Side-chain replacements in a minibinder against a DUF2267 domain-containing protein

A loop tryptophan marks one end of a largely helical site on the target, a bacterial DUF2267 domain-containing protein. A 69-residue minibinder meets this site with its first and third helices. All structures and binding outcomes here are computed, not measured.

Target sequence: MAERGLEGIDETVQLTYTWIDEVAERMGSDRHHGFQALRTFLQLLRDHLQVDEAAQLAAQLPVLLRGFFYEGWDPGHDLLHERGGDEFVARFMERCPVKTIDPEKAIPAAWAVLRKHVSAGEVEDVFQSLPKGVRELLERA

Starting binder: MSEEEIEFNLEILSHFVQGLGGLLRVKKIDKSEKARELLKRLQEAVKKGDLEELSETFFEFLEFIEENQ

Structure prediction before any mutation:
Amino acid sequence: MAERGLEGIDETVQLTYTWIDEVAERMGSDRHHGFQALRTFLQLLRDHLQVDEAAQLAAQLPVLLRGFFYEGWDPGHDLLHERGGDEFVARFMERCPVKTIDPEKAIPAAWAVLRKHVSAGEVEDVFQSLPKGVRELLERA
Amino acid sequence: MSEEEIEFNLEILSHFVQGLGGLLRVKKIDKSEKARELLKRLQEAVKKGDLEELSETFFEFLEFIEENQ
């Protein structure tokens, strides 16, 4: 029997699962943890970017991840700025719905997967938009 | 497909649909009557767990996005 409802979007779902499963593997955790870590990380990155910069990054995401990227987006909000990596980690913990996720594993995992799939130029542009303490956190990944 | 896989697929699609308003706004097509209709259909299909309608509407949505790139 054909799989109902997802047969016609299977390629897009599989591409999204590739990213999610890569994050989960790097975290040493399950698929749901990978999903929530990736979604939370993308949304945090989004909130550090001006609207045009966020759109440029989103254009390189599979369409399902692009939806996650824009979920809860307020284009009129002030950009986030952390004094150091610890504040970024605290925001990750605050926003992530799964409180048992270890941000010290999740954040580097999500960043590594993003770097794997997004063009080097775009990764560099995003990286340079982040506060110094966040950049130092991501470099330790 | 197991019940767990179906539930996970519906969860990720629900979050996707919740982000569509922002996606459409960035492309400056959020006020299109077709975009609003497709979004409403997607939202209803996710709420009902209607995977067949979700698949059909998702493809219509992708075509619409491609036409408006």

Replacements are made in the binder, and each variant is compared with the parent, the best design up to that point.

1. In p.Gln18Gly/p.Phe59Asp, first-helix Gln18 originally rests against target Glu71, and third-helix Phe59 against target Gly8 and Ile9. The pair likely makes a tighter binder and is carried forward. Both new residues only graze the target, so the contacts do not explain the gain, and neither replacement can be credited alone.

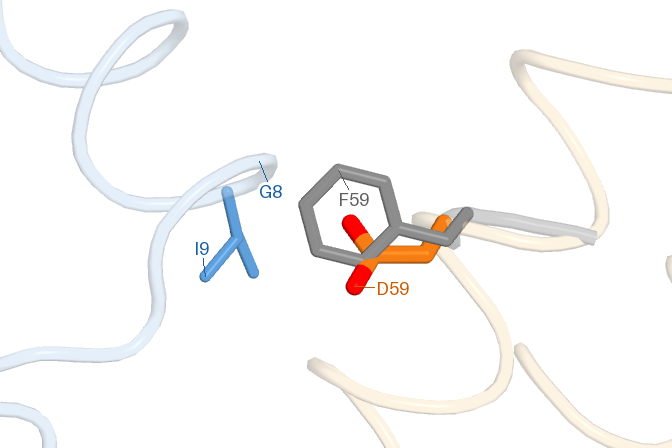
p.Phe59Asp beside target Gly8 and Ile9, with the old side chain gray, the new one orange and target residues blue. Here and below, any dashes link polar atoms that lie close in one sampled model; the text follows the consensus of the predictions, so the two can differ.

2. p.Gly19Ser alters a first-helix glycine that brushes target Gly67, Tyr70 and Glu71. This variant is predicted to underperform the parent by a wide margin. It cannot be placed reliably on the target, suggesting that even a small side chain crowds this spot.

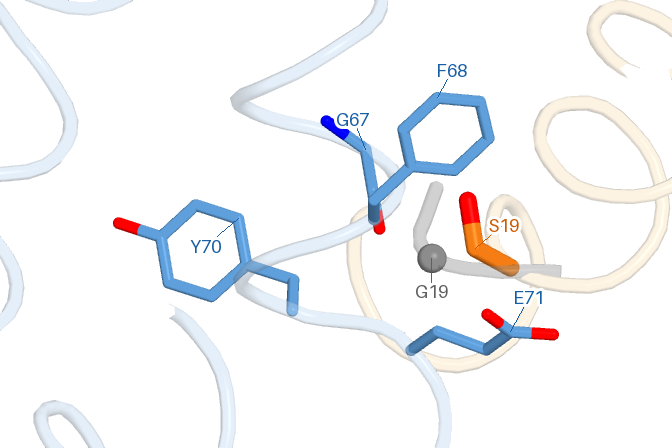
p.Gly19Ser near target Gly67, Phe68, Tyr70 and Glu71.

3. p.Leu51Asn changes a third-helix leucine in faint contact with target Leu6. The target is expected to be bound less well than by the parent. Asn51 does settle against Leu6, but a polar amide is probably a poor partner for that nonpolar side chain.

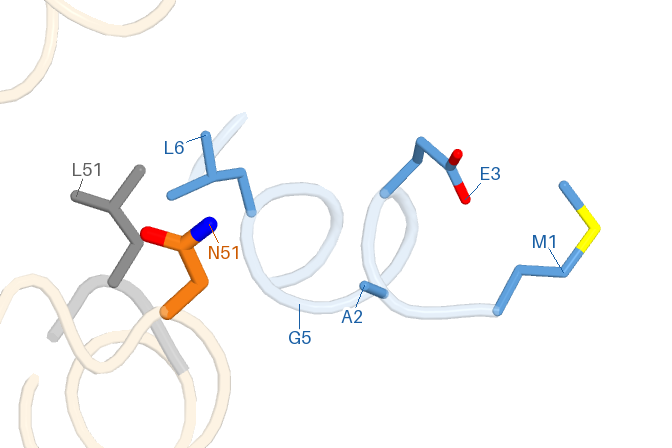
p.Leu51Asn near target Glu3, Gly5 and Leu6.

4. In p.Phe16Leu/p.Leu51Val, first-helix Phe16 starts against target Val63, Leu64 and Gly67, while Leu51 skims target Leu6. Together the replacements leave the modelled hold much looser. The binder shifts, Leu16 retains only Leu64, and Val51 finds no steady partner. Losing the broad ring may matter, though the two effects cannot be separated.

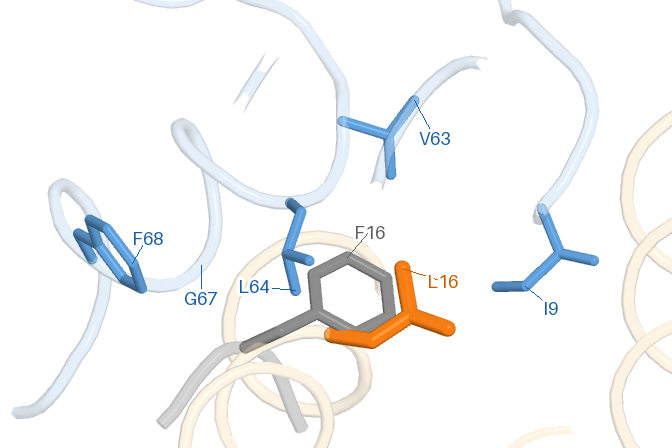
p.Phe16Leu among target Val63, Leu64, Gly67 and Phe68.

5. p.Val26Leu lengthens a first-helix side chain lying against target Tyr70 and Trp73. It likely makes a far looser binder. Leu26 touches the same rings, so the contacts give no clear cause; compact, β-branched valine may simply fit them better.

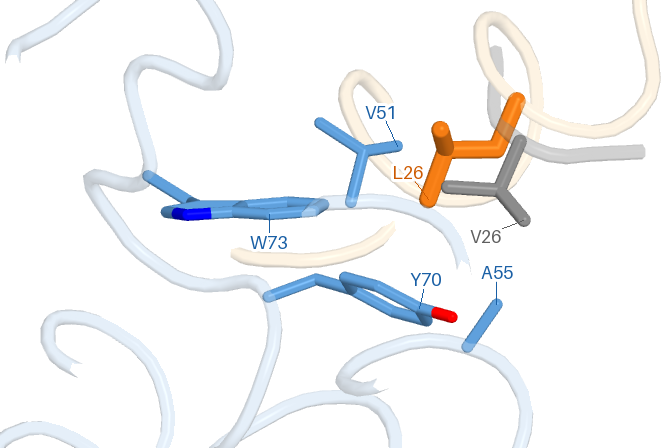
p.Val26Leu beside target Tyr70 and Trp73.

6. p.Ile12Asn/p.Phe16Leu changes first-helix Ile12, nestled against target Tyr17, Phe35 and Phe68, along with Phe16, which covers target Val63, Leu64 and Gly67. This binder is computed to fall far short of the parent, and no dependable pose emerges. An amide among aromatic rings and a smaller residue at 16 could each weaken the hydrophobic center.

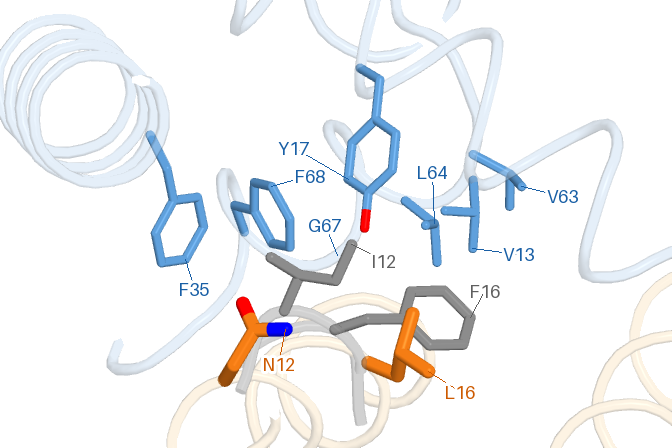
p.Ile12Asn/p.Phe16Leu overlaid on the parent's pose, with target Tyr17, Phe35, Leu64 and Phe68.

7. p.Phe58Ile removes a third-helix ring that contacts target Ile9, Thr12 and Leu64. The target is predicted to be bound about as well as by the parent, which is retained. Ile58 reaches only Ile9, and binder Ser55 now meets that residue while binder Leu13 leaves it. The ring's wider reach appears dispensable.

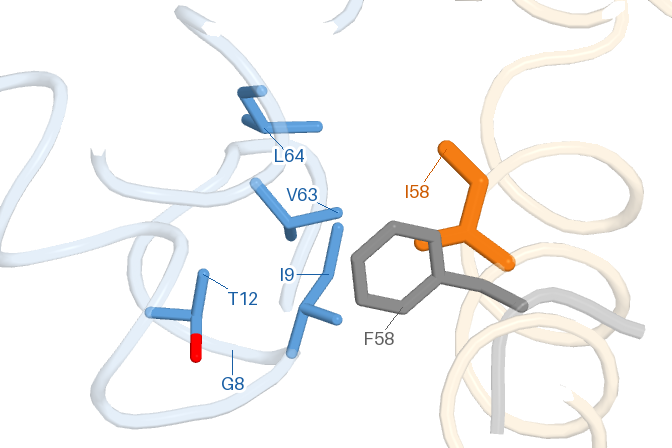
p.Phe58Ile near target Ile9, Thr12 and Leu64.

8. In p.Leu13Glu/p.Leu51Ile, first-helix Leu13 initially sits against target Ile9 and Leu64, and Leu51 just reaches target Leu6. The pair greatly loosens the predicted hold. Neither new residue keeps a steady contact, and the pose moves. The cost of burying a carboxylate between aliphatic residues is a plausible cause, but Ile51 may contribute.

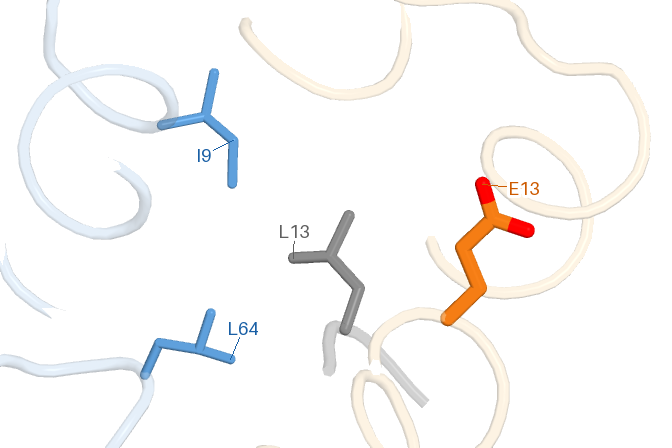
p.Leu13Glu beside target Ile9 and Leu64.

9. p.Gly19Leu puts a bulky nonpolar group where the binder's glycine skirts target Gly67, Tyr70 and Glu71. It likely yields a much looser binder. As with serine, the pose is uncertain, which points to lack of room more than to polarity.

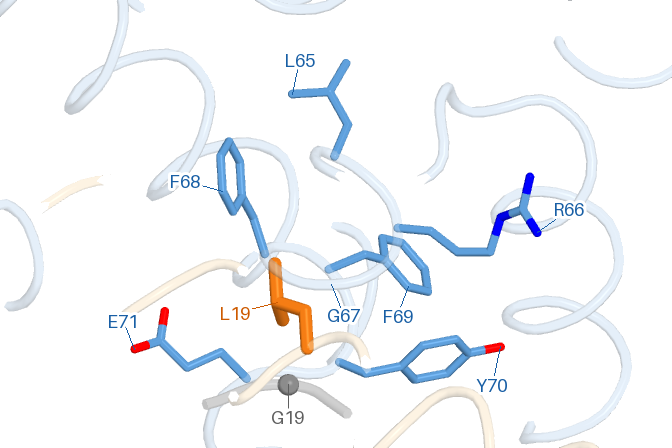
p.Gly19Leu overlaid on the parent's pose, with target Gly67, Phe68, Tyr70 and Glu71.

10. p.Leu51Arg introduces a positive charge at the leucine that grazes target Leu6. The variant is expected to underperform the parent severely. Arg51 makes no lasting contact. A charged group may be ill suited beside Leu6, although losing so light a contact hardly explains the size of the drop.

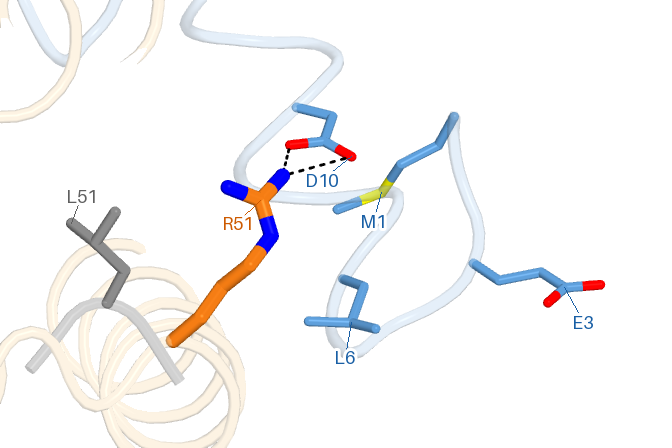
p.Leu51Arg near target Glu3, Leu6 and Asp10.

11. p.His15Phe replaces a first-helix histidine that lies against target Phe35, Arg39, Phe68 and Glu71 and hydrogen-bonds to the two charged residues. The target is predicted to be bound far less well. Phe15 keeps the same neighbors but forms neither bond, suggesting that the imidazole nitrogens are needed to satisfy these charges.

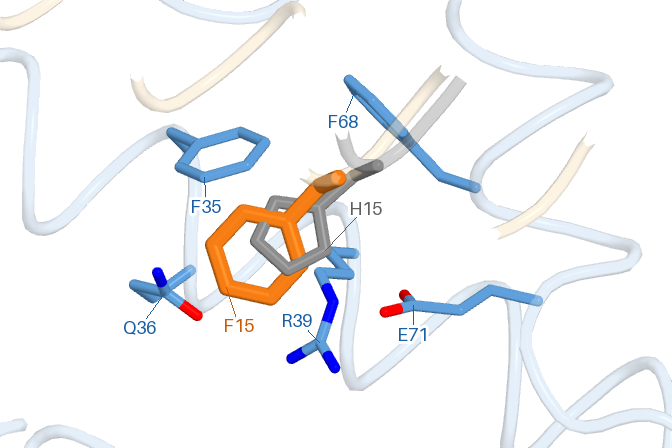
p.His15Phe among target Phe35, Arg39, Phe68 and Glu71.

12. p.Gly19Val adds a branched side chain at the glycine lightly touching target Gly67, Tyr70 and Glu71. It leaves the computed hold much looser, with no trustworthy pose. Small, large and branched residues all fare alike, so the binder's helix probably passes too close to the target for a side chain here.

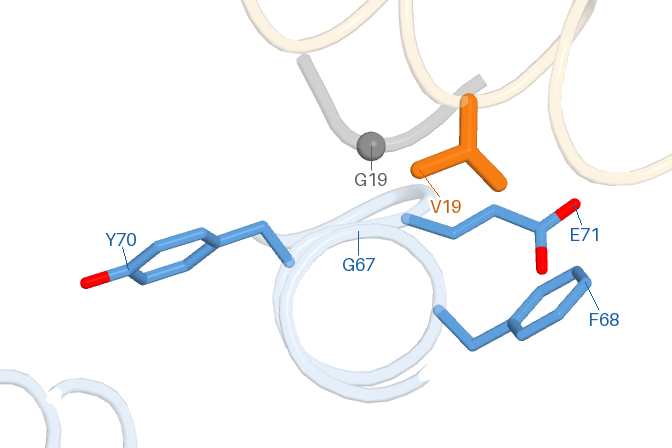
p.Gly19Val near target Gly67, Phe68, Tyr70 and Glu71.

13. p.His15Gln puts an amide in place of the ring that links target Arg39 and Glu71 and rests on target Phe35 and Phe68. It likely makes a far looser binder, and the complex cannot be modelled with confidence. Glutamine can hydrogen-bond and phenylalanine can pack, but this position seems to need both properties in one compact ring.

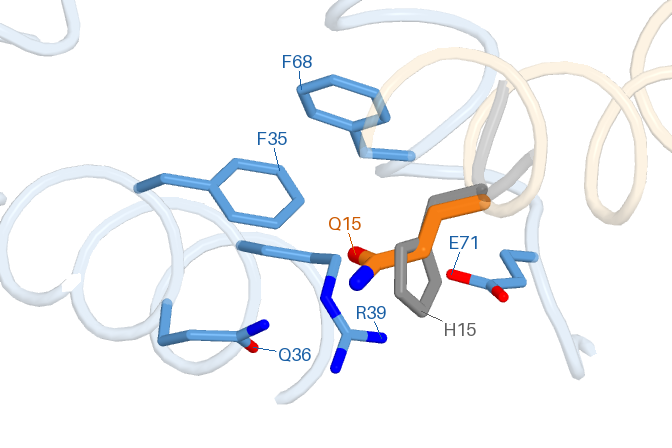
p.His15Gln overlaid on the parent's pose, with target Phe35, Arg39, Phe68 and Glu71.

14. p.Ile12Met alters the binder residue seated against target Tyr17, Phe35 and Phe68. This variant is predicted to outperform the parent and takes its place. Met12 has the same partners, so any advantage presumably lies in fit: its flexible, unbranched chain and polarizable sulfur suit aromatic surroundings.

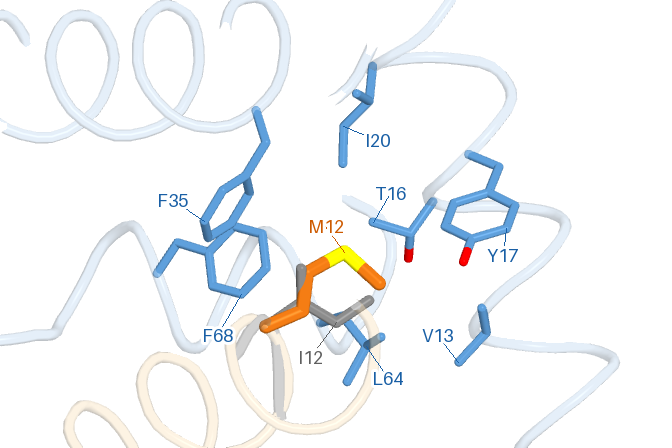
p.Ile12Met among target Tyr17, Phe35 and Phe68.

15. p.Glu5Pro/p.Glu11Arg removes two first-helix glutamates: Glu5 brushes target Tyr17, while Glu11 hydrogen-bonds to target His32 and Gln36 and leans on target Phe35. The target is expected to be bound much less well. Pro5 has no steady contact, Arg11 only grazes His32, and binder His15 loses its bond to target Arg39. Charge reversal probably disrupts this polar network, though proline may also disturb the helix.

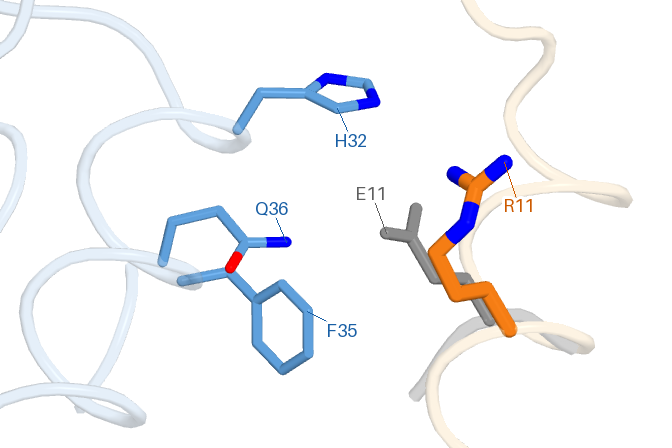
p.Glu11Arg near target His32, Phe35 and Gln36.

16. p.Leu51Trp enlarges the third-helix leucine, which in the current parent rests on target Leu6. It tightens the predicted hold and is carried forward. Trp51 lies against target Ile9, binder Phe58 and Leu62 gain contact with target Gly8, and binder Asp59 hydrogen-bonds to the Ile9 backbone. Unlike asparagine or arginine, the indole offers a broad nonpolar face, which may help seat the whole helix.

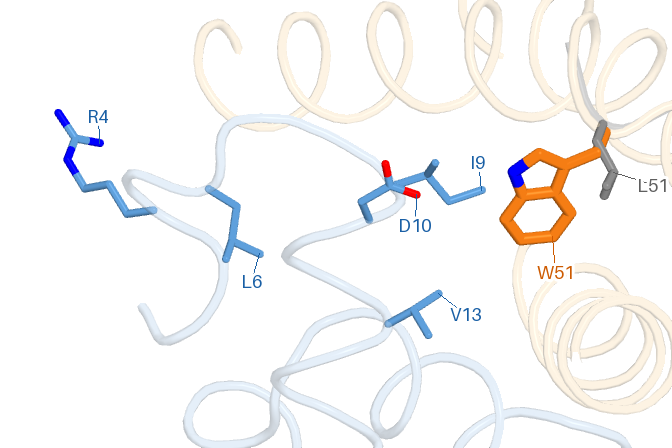
p.Leu51Trp near target Leu6, Ile9 and Val13.

The best design overall is variant 16, carrying p.Ile12Met/p.Gln18Gly/p.Leu51Trp/p.Phe59Asp. Its interface is modelled with confidence, and it is predicted to bind far better than the starting design.

Final binder: MSEEEIEFNLEMLSHFVGGLGGLLRVKKIDKSEKARELLKRLQEAVKKGDWEELSETFDEFLEFIEENQ

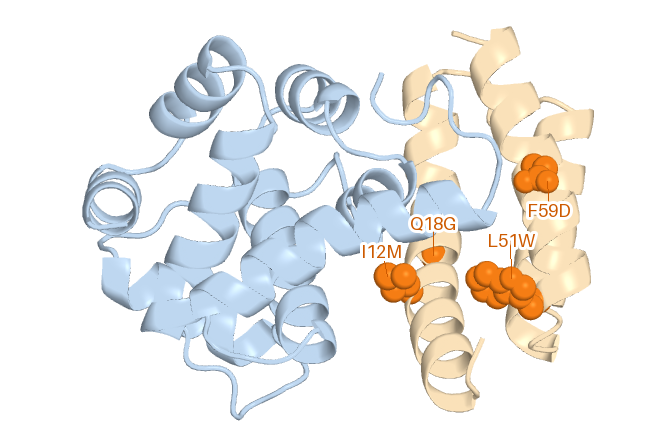
The final complex, with the target pale blue, the binder pale orange and side chains that differ from the start as orange spheres.

Against this target, the predictions favor a first helix with methionine at 12 among target Tyr17, Phe35 and Phe68, histidine at 15 bridging target Arg39 and Glu71, glycine at 19, and valine at 26 against target Tyr70 and Trp73. They also support keeping Glu11 for its hydrogen bonds and Leu13 and Phe16 for hydrophobic packing around target Leu64, although these were changed only in pairs. Binder Phe8 and Leu23 add further packing but are untested. On the third helix, the predictions favor tryptophan at 51 against target Ile9, accommodate aspartate at 59 by that residue's backbone, and tolerate phenylalanine or isoleucine at 58. They weigh against adding a side chain at 19, lengthening 26, placing asparagine or arginine at 51, and giving up either the ring or the polarity of His15.